The target is a polyketide cyclase/dehydrase/lipid transport protein from Rhodanobacteraceae. Its binding site is a largely hydrophobic helical stretch and the loop leading into it, bordered by strands and loops rich in charged side chains.

Target sequence: MFVPRSPEQVFDMLDDFSVTPKWLDRCIRFQKHQPGPNEVGDAVRYVYLDGLRLGVMEGIITARCRAEHLSCQYADRKMTVSIAFRMRPRGPGTYLTHNVDILPKGFLARLMAPLIRRTLSAQTTSAMVRLRDCLLHIPLHHS

The starting design is an 88-residue helical minibinder: MSEREELFKELEERAEEFMKLIDKSDNYEEDFKEIIKEAIREFVEIIKKSSDEERVKIAEELLYFLGFIFRDDKKLAEAAEKFLGEFN

The predicted pose of the binder on its target:
């Protein structure tokens, strides 16, 4: 996805977890456990609402390089999700990619994995559109 | 008819009802609907071969994953509860 913002601007929004609920659909809170600059290995807590279901995943920052990439891994008892963002300069803007990988756990994991991957793919597209809108600063000032 | 055979017949009937609701939804592509209906049929066969303790755990797992899959379709999320809720 092309974003008419610099790789640094894109990264700095992704790296600001207080902003995450504005672009990540269903996100209630995304909080680092410790104050200060984000570092690889920092623990995060993801609280979300799917319809009426409240969920919590615990995660860590797995890779971080300003203006280049940011990666996290999250888990609960039934699922591990790995998320990666990559930024590449493209003219005055950024080509942003968002990769999601999922490992369902438990007895039905093999059966359900293709369905879970399809579901995450659709949500990845929606989240990317909302992220672009946040970077453009349009929906919150004009609605 | 044994108590187990009555349980499995009821499960099959509930699975058919749930799969009909999946077919009626406009929120998913047809190939996605076919994949999930096949998974539901495989789940029913797994339950038939499982112990009573295993059935409860497996049904809980399926309900978790169906809640995730159908999180944008409240009607189907509620139907998943009806499909599996009496296993608890």
């Amino acid at each position: 996805m092309f974003v008419p913002r610099s790789p640094e601007q894109v990264f700095d929004m992704l790296d600001d977890f207080s902003v995450t609920p504005k672009w990540l659909d269903r996100c209630i809170r995304f909080q680092k456990h410790q104050p200060g600059p984000n570092e690889v290995g920092d623990a995060v807590r993801y609280v979300y609402l799917d319809g009426l279901r409240l969920g919590v995943m615990e995660g860590i920052i797995t890779a971080r390089c300003r203006a280049e990439h940011l990666s996290c891994q999250y888990a609960d008892r039934k699922m591990t999700v790995s998320i990666a963002f990559r930024m590449r300069p493209r003219g005055p803007g950024t080509y942003l990619t968002h990769n999601v990988d999922i490992l369902p756990k438990g007895f039905l994991a093999r059966l359900m994995a293709p369905l879970i991957r399809r579901t995450l793919s659709a949500q990845t597209t929606s989240a990317m559109v909302r992220l672009r809108d946040c970077l453009l600063h349009i929906p919150l000032h004009h609605s | 008819m044994s108590e187990r055979e009555e349980l499995f017949k009821e499960l099959e009937e509930r699975a058919e009802e749930f799969m009909k609701l999946i077919d009626k939804s406009d929120n998913y592509e047809e190939d996605f609907k076919e994949i999930i209906k096949e998974a539901i049929r495989e789940f029913v066969e797994i339950i038939k071969k499982s112990s009573d303790e295993e059935r409860v755990k497996i049904a809980e797992e399926l309900l978790y994953f169906l809640g995730f899959i159908f999180r944008d379709d409240k009607k189907l999320a509620e139907a998943a509860e009806k499909f599996l809720g009496e296993f608890n």

The binder meets the site mainly through its second and third helices. Each design mutates the best sequence so far, called the template. All structures and effects on binding are computed, not measured.

## Design 1: I58L

The modeled complex suggests that I58L tightens binding relative to the starting design. In binder helix 3, both isoleucine and leucine rest against target Phe107 and Leu108, and binder Phe43 now reaches that leucine too. Moving the side chain's branch point may let this hydrophobic cluster settle more snugly. The design becomes the template.

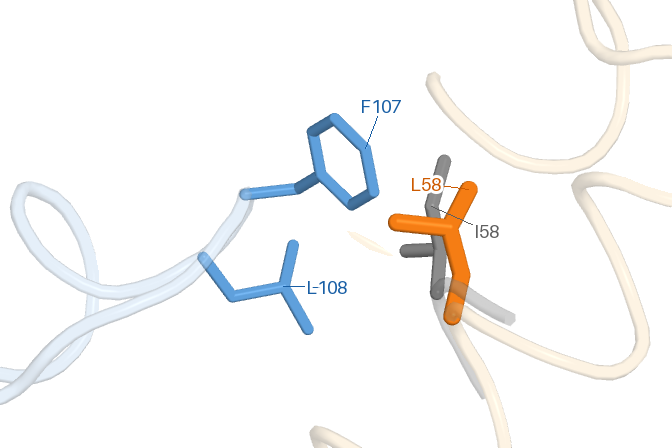
I58L beside target Phe107 and Leu108, with the old side chain gray, the new one orange and target residues blue. Here and below, any dashes link polar atoms that lie close in one sampled model; the text counts only contacts that most of the models share.

## Design 2: I35E and F65H

Together, I35E and F65H are predicted to make the binder stick more tightly. Binder Ile35 lies against target Leu115, whereas the glutamate only grazes Leu115 and Arg118. At binder position 65, histidine keeps target Met112 and Ile116 but gives up Lys78, Met79, Pro104 and Leu108.

Binder Arg71 loses both a repulsion from target Arg26 and a salt bridge to target Asp50. These changes, mostly losses, do not readily explain the gain, and neither mutation can be credited alone. Both enter the template.

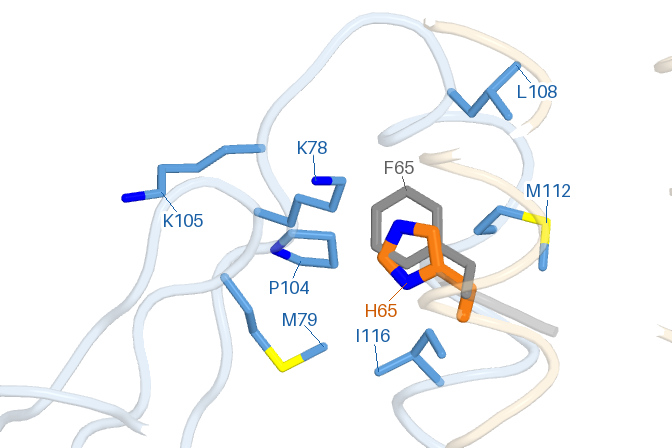
F65H among target residues including Lys78, Met79, Met112 and Ile116.

## Design 3: F32Y and A77R

The binder is changed by F32Y and A77R, and the predicted result is impaired binding. Tyr32, in binder helix 2, retains the phenylalanine's contacts with target Leu115 and Arg118 and adds hydrogen bonds to Thr119 and the Leu115 backbone. In helix 4, an alanine that skims target Leu52 becomes an arginine paired with target Asp50.

Polar groups must shed water to pair up, and the new bonds may not repay that cost. Neither mutation is kept.

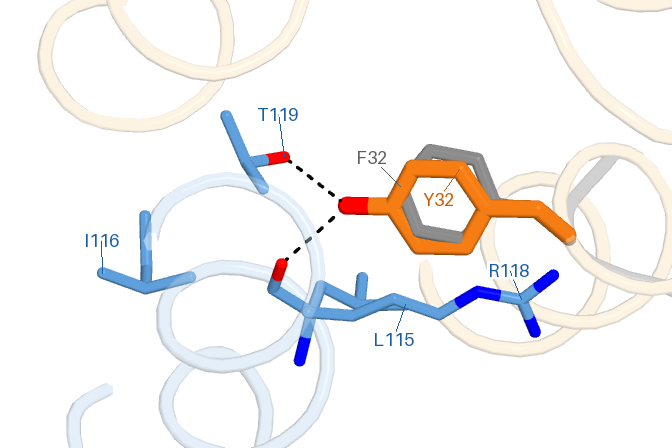
F32Y with target Leu115, Ile116, Arg118 and Thr119.

## Design 4: I46V and E61K

Introducing I46V and E61K is expected to lower binding sharply. The variant cannot be placed reliably on the target, so we reason from the template. There, binder Ile46 in helix 2 only brushes the site, while binder Glu61 in helix 3 hydrogen-bonds to the backbone of target Phe107 and Leu108. A lysine side chain cannot accept such bonds, making E61K the likelier cause. The template stands.

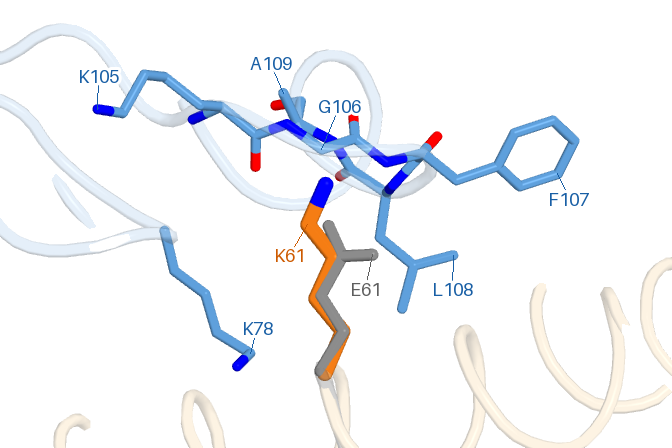
E61K laid onto the template's pose, near target Lys78, Gly106, Phe107 and Leu108.

## Design 5: E61A and F68L

Modeling suggests that E61A with F68L greatly loosens binding, leaving no dependable arrangement of the complex. Alanine removes the carboxylate that holds the target loop. Leucine shrinks a helix 3 side chain that spans target Ile116, Thr119, Leu120 and Gln123 in the template. Either loss could matter, and the pair is discarded.

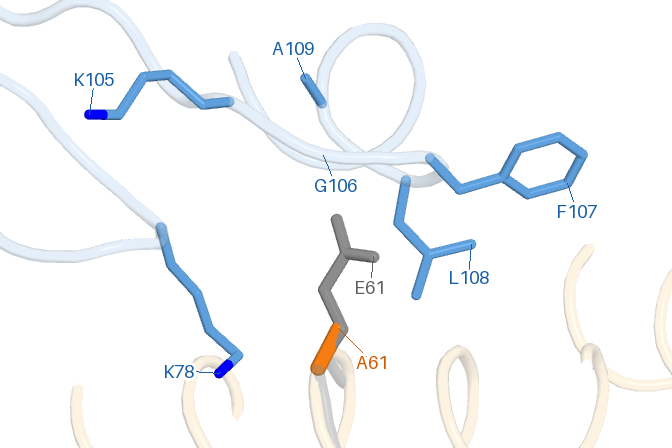
E61A superimposed on the template's pose, near target Lys78, Gly106, Phe107 and Leu108.

## Design 6: E61A

Put simply, E61A alone is predicted to make the binder stick far less tightly. Alanine hardly reaches target Lys78 and Leu108, and the hydrogen bonds to the loop backbone vanish. Binder Phe43 and Tyr64 also lose packing against target Leu108 and Asp76, respectively. This isolates binder Glu61 as a likely anchor for the surrounding interface, and the template retains it.

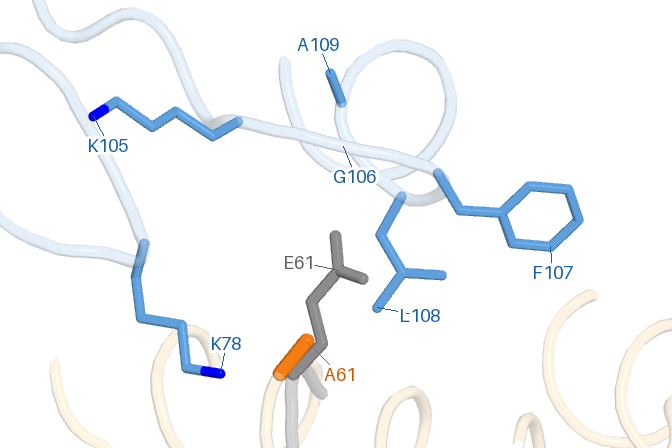
E61A with target Lys78 and the stretch from Lys105 to Ala109.

## Design 7: A39T and L62K

The mutations here are A39T and L62K, and what follows is a severe predicted loss of binding, with no trustworthy structure. In the template, binder Ala39 in helix 2 touches target Leu111, and binder Leu62 in helix 3 nestles against target Leu108 and Met112. Burying a charge there is probably costly, though threonine may also crowd its neighbors. Neither is carried forward.

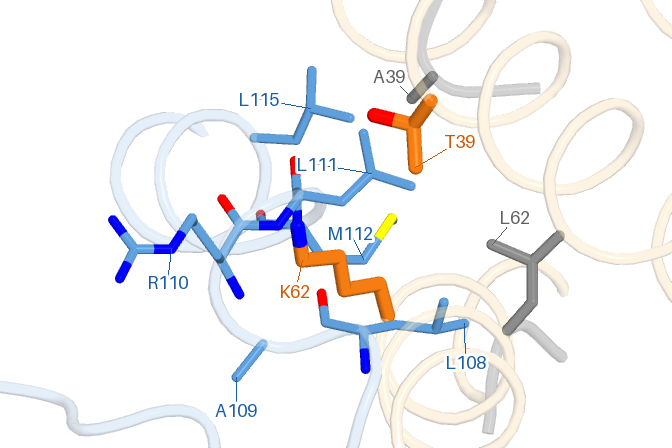
A39T and L62K laid onto the template's pose, near target Leu108, Leu111, Met112 and Leu115.

## Design 8: L62F and E81Q

Introducing L62F and E81Q lowers predicted binding. Phenylalanine meets target Leu108 and Met112 just as leucine does, while position 81, in binder helix 4, loses a faint contact with target Leu52. The ring may fit less comfortably, but the contacts do not settle the cause. The template is unchanged.

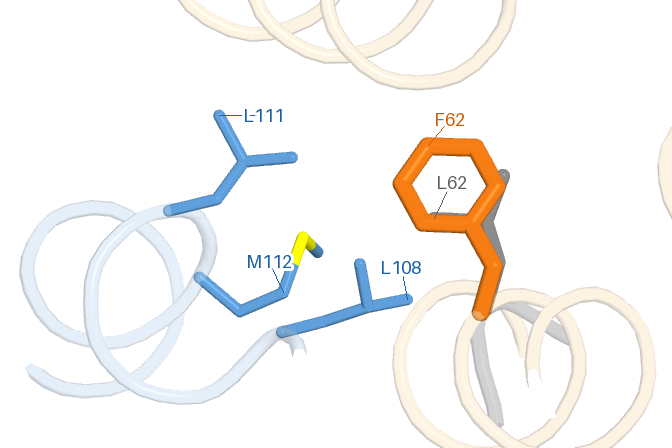
L62F with target Leu108, Leu111 and Met112.

## Design 9: G67H

The modeled complex suggests that G67H does not appreciably change binding. Glycine, in binder helix 3, scarcely reaches target Asp50, Gly51 and Arg53. Histidine lies against target Asp50, Leu52 and Arg53 and hydrogen-bonds to the backbone of the first two. The cost of accommodating a bulky polar ring may cancel these gains, and the mutation is not adopted.

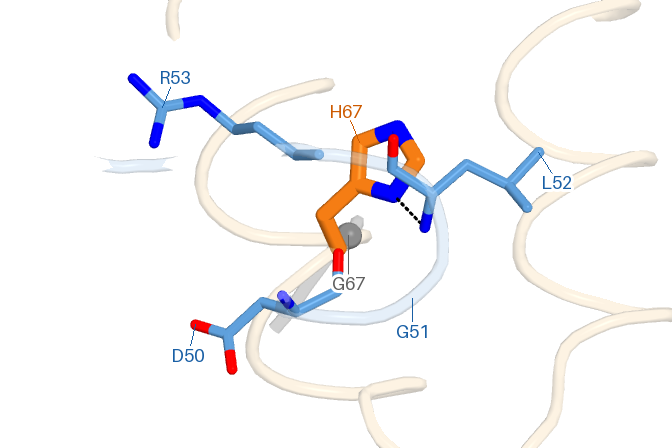
G67H with target Asp50, Gly51, Leu52 and Arg53.

## Design 10: I69N

With I69N, the binder is expected to stick much less tightly. In the template, Ile69 of binder helix 3 leans on target Leu115, but the variant has no reliable placement. An amide is probably a poor partner for this hydrophobic surface and might also disturb the binder's own packing. Isoleucine stays.

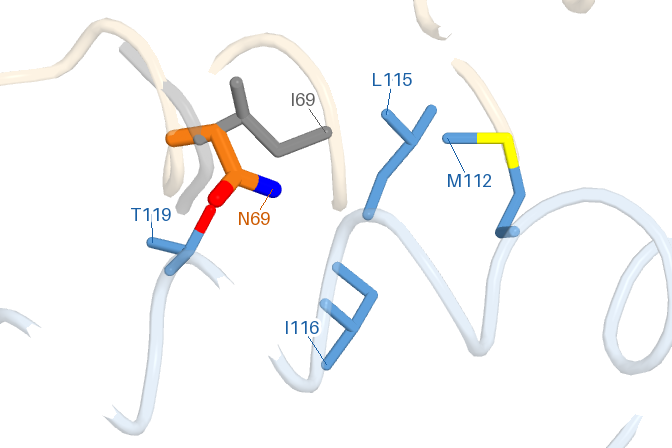
I69N overlaid on the template's pose, near target Met112, Leu115, Ile116 and Thr119.

## Design 11: Y64D and F68Q

Binder helix 3 is changed by Y64D and F68Q, and the computed effect on binding is a large impairment. Aspartate trades the tyrosine's hydrogen bond to target Asp76 for salt bridges with target Arg53 and Lys78. Glutamine keeps target Ile116 but loses Thr119, Leu120 and Gln123, and packing on target Phe107 and Leu111 also thins. The new charge pairs apparently cannot replace the aromatic rings, though each mutation's share is unknown. Both are dropped.

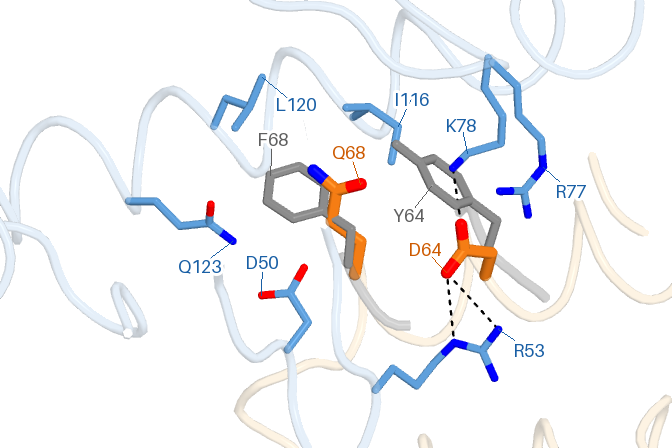
Y64D and F68Q among target residues including Arg53, Lys78, Ile116, Leu120 and Gln123.

## Design 12: L84V

Introducing L84V is predicted to leave binding essentially intact. Neither side chain at this position in binder helix 4 makes lasting contact with the target, which probably explains the tolerance. The template keeps leucine.

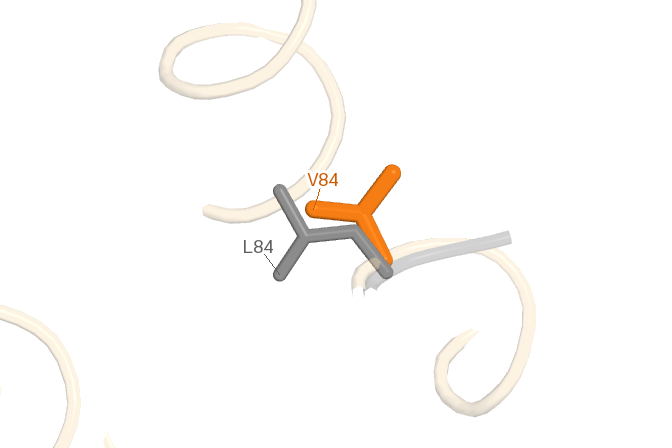
L84V, with no target residue close enough to be drawn.

## Design 13: D31E

Modeling suggests that D31E binds about as well as the template. Asp31, in binder helix 2, forms a salt bridge with target Arg118 that the longer glutamate does not maintain. Binder Glu35 pairs with that arginine instead, perhaps compensating. The mutation is set aside.

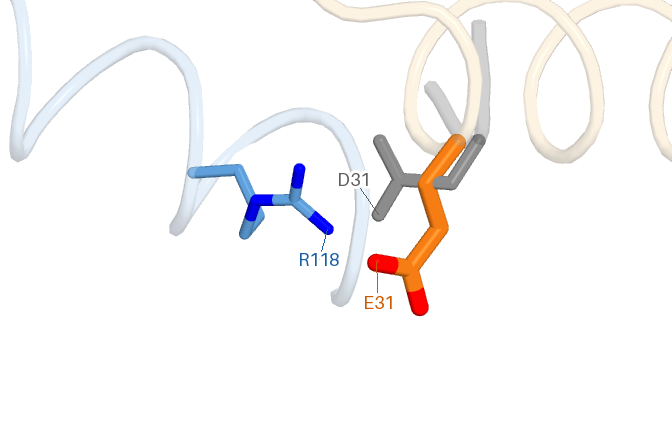
D31E beside target Arg118.

## Design 14: L62V

Put simply, L62V makes the predicted grip far weaker. The shorter valine still touches target Leu108 but no longer reaches Met112, and binder Glu61 loses packing against target Phe107. Hydrophobicity alone seems insufficient here: the side chain probably needs leucine's reach and shape. The template stays as it is.

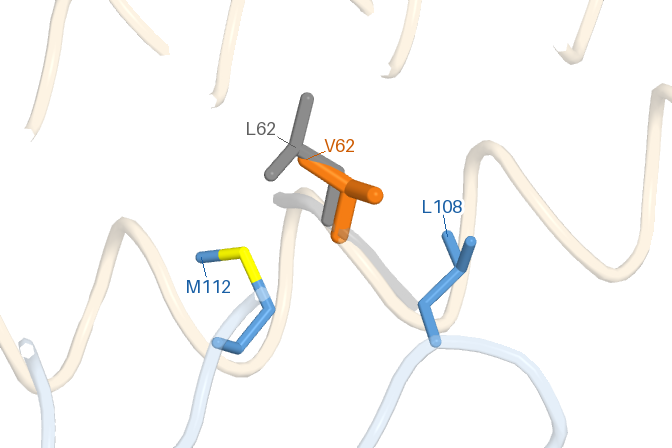
L62V with target Leu108 and Met112.

## Design 15: Y64F

The binder is changed by Y64F, and predicted binding is impaired. Without its hydroxyl, the ring loses the hydrogen bond to target Asp76. It keeps target Lys78 but exchanges Arg53 and Asp76 for Asp50 and Met79. New hydrogen bonds from the binder backbone to target Asp50 and Gly51 apparently fall short of replacing the hydroxyl's contribution. Tyrosine is retained.

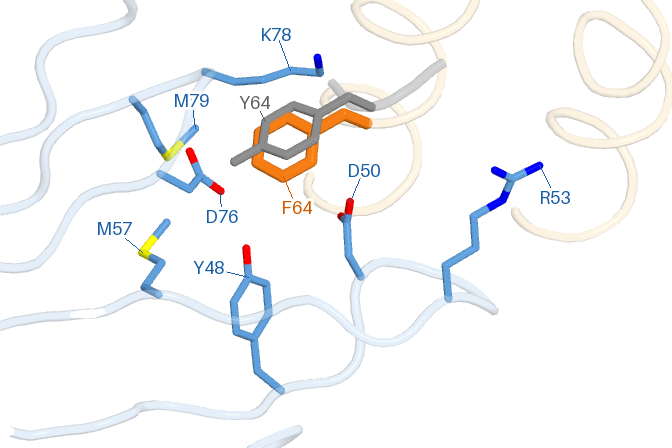
Y64F among target residues including Asp50, Arg53, Asp76, Lys78 and Met79.

## Design 16: G67S

Introducing G67S is expected to raise binding. Serine settles against target Asp50 and Arg53, which glycine only skims. A small polar side chain plausibly suits this charged edge without histidine's bulk, and it may also steady the binder helix. The mutation joins the template.

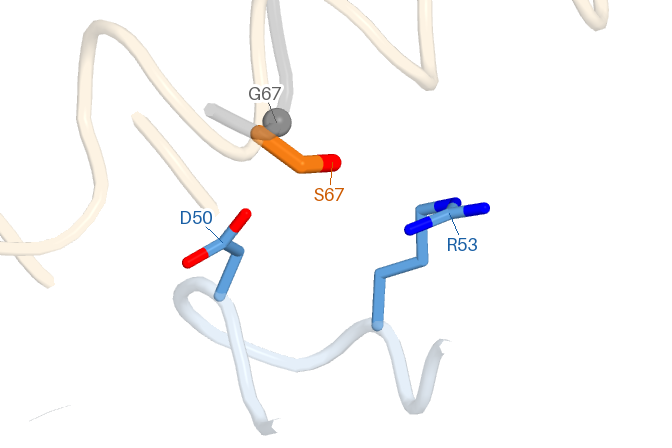
G67S with target Asp50 and Arg53.

## The final design and the target's preferences

Design 16 is the best overall. It carries I35E, I58L, F65H and G67S, has a confidently modeled interface, and is predicted to bind far better than the start.

Final sequence: MSEREELFKELEERAEEFMKLIDKSDNYEEDFKEEIKEAIREFVEIIKKSSDEERVKLAEELLYHLSFIFRDDKKLAEAAEKFLGEFN

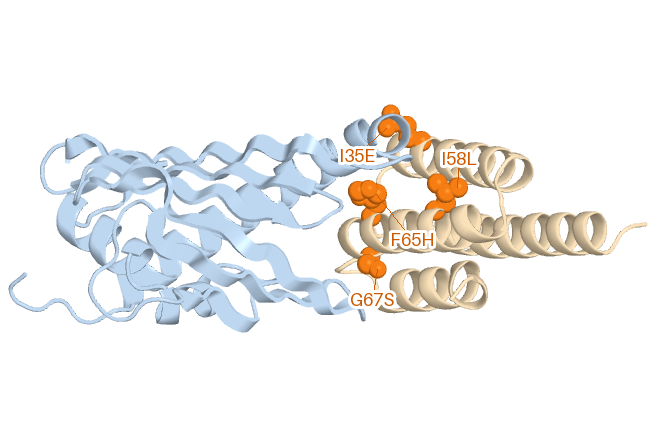
The whole final complex, with the target pale blue, the binder pale orange and side chains that differ from the start as orange spheres.

The predictions favor an interface carried by binder helix 3. It wants glutamate at 61 for the backbone of target Phe107 and Leu108, and tyrosine at 64 for target Asp76. Leucines at binder positions 58 and 62 and isoleucine at 69 cover the hydrophobic surface from target Phe107 to Ile116, while a small serine at 67 suits the polar edge. Binder Phe32, Glu35, Ala39, His65 and Phe68 belong to the favored combination, although their evidence comes only from paired mutations. Positions 31 and 84 tolerate the conservative changes tried.

The predictions argue against removing the binder's carboxylate at 61 or hydroxyl at 64, shortening its Leu62, or making position 69 polar. They favor preserving well-fitted hydrophobic packing and these specific hydrogen bonds over simply adding polar contacts.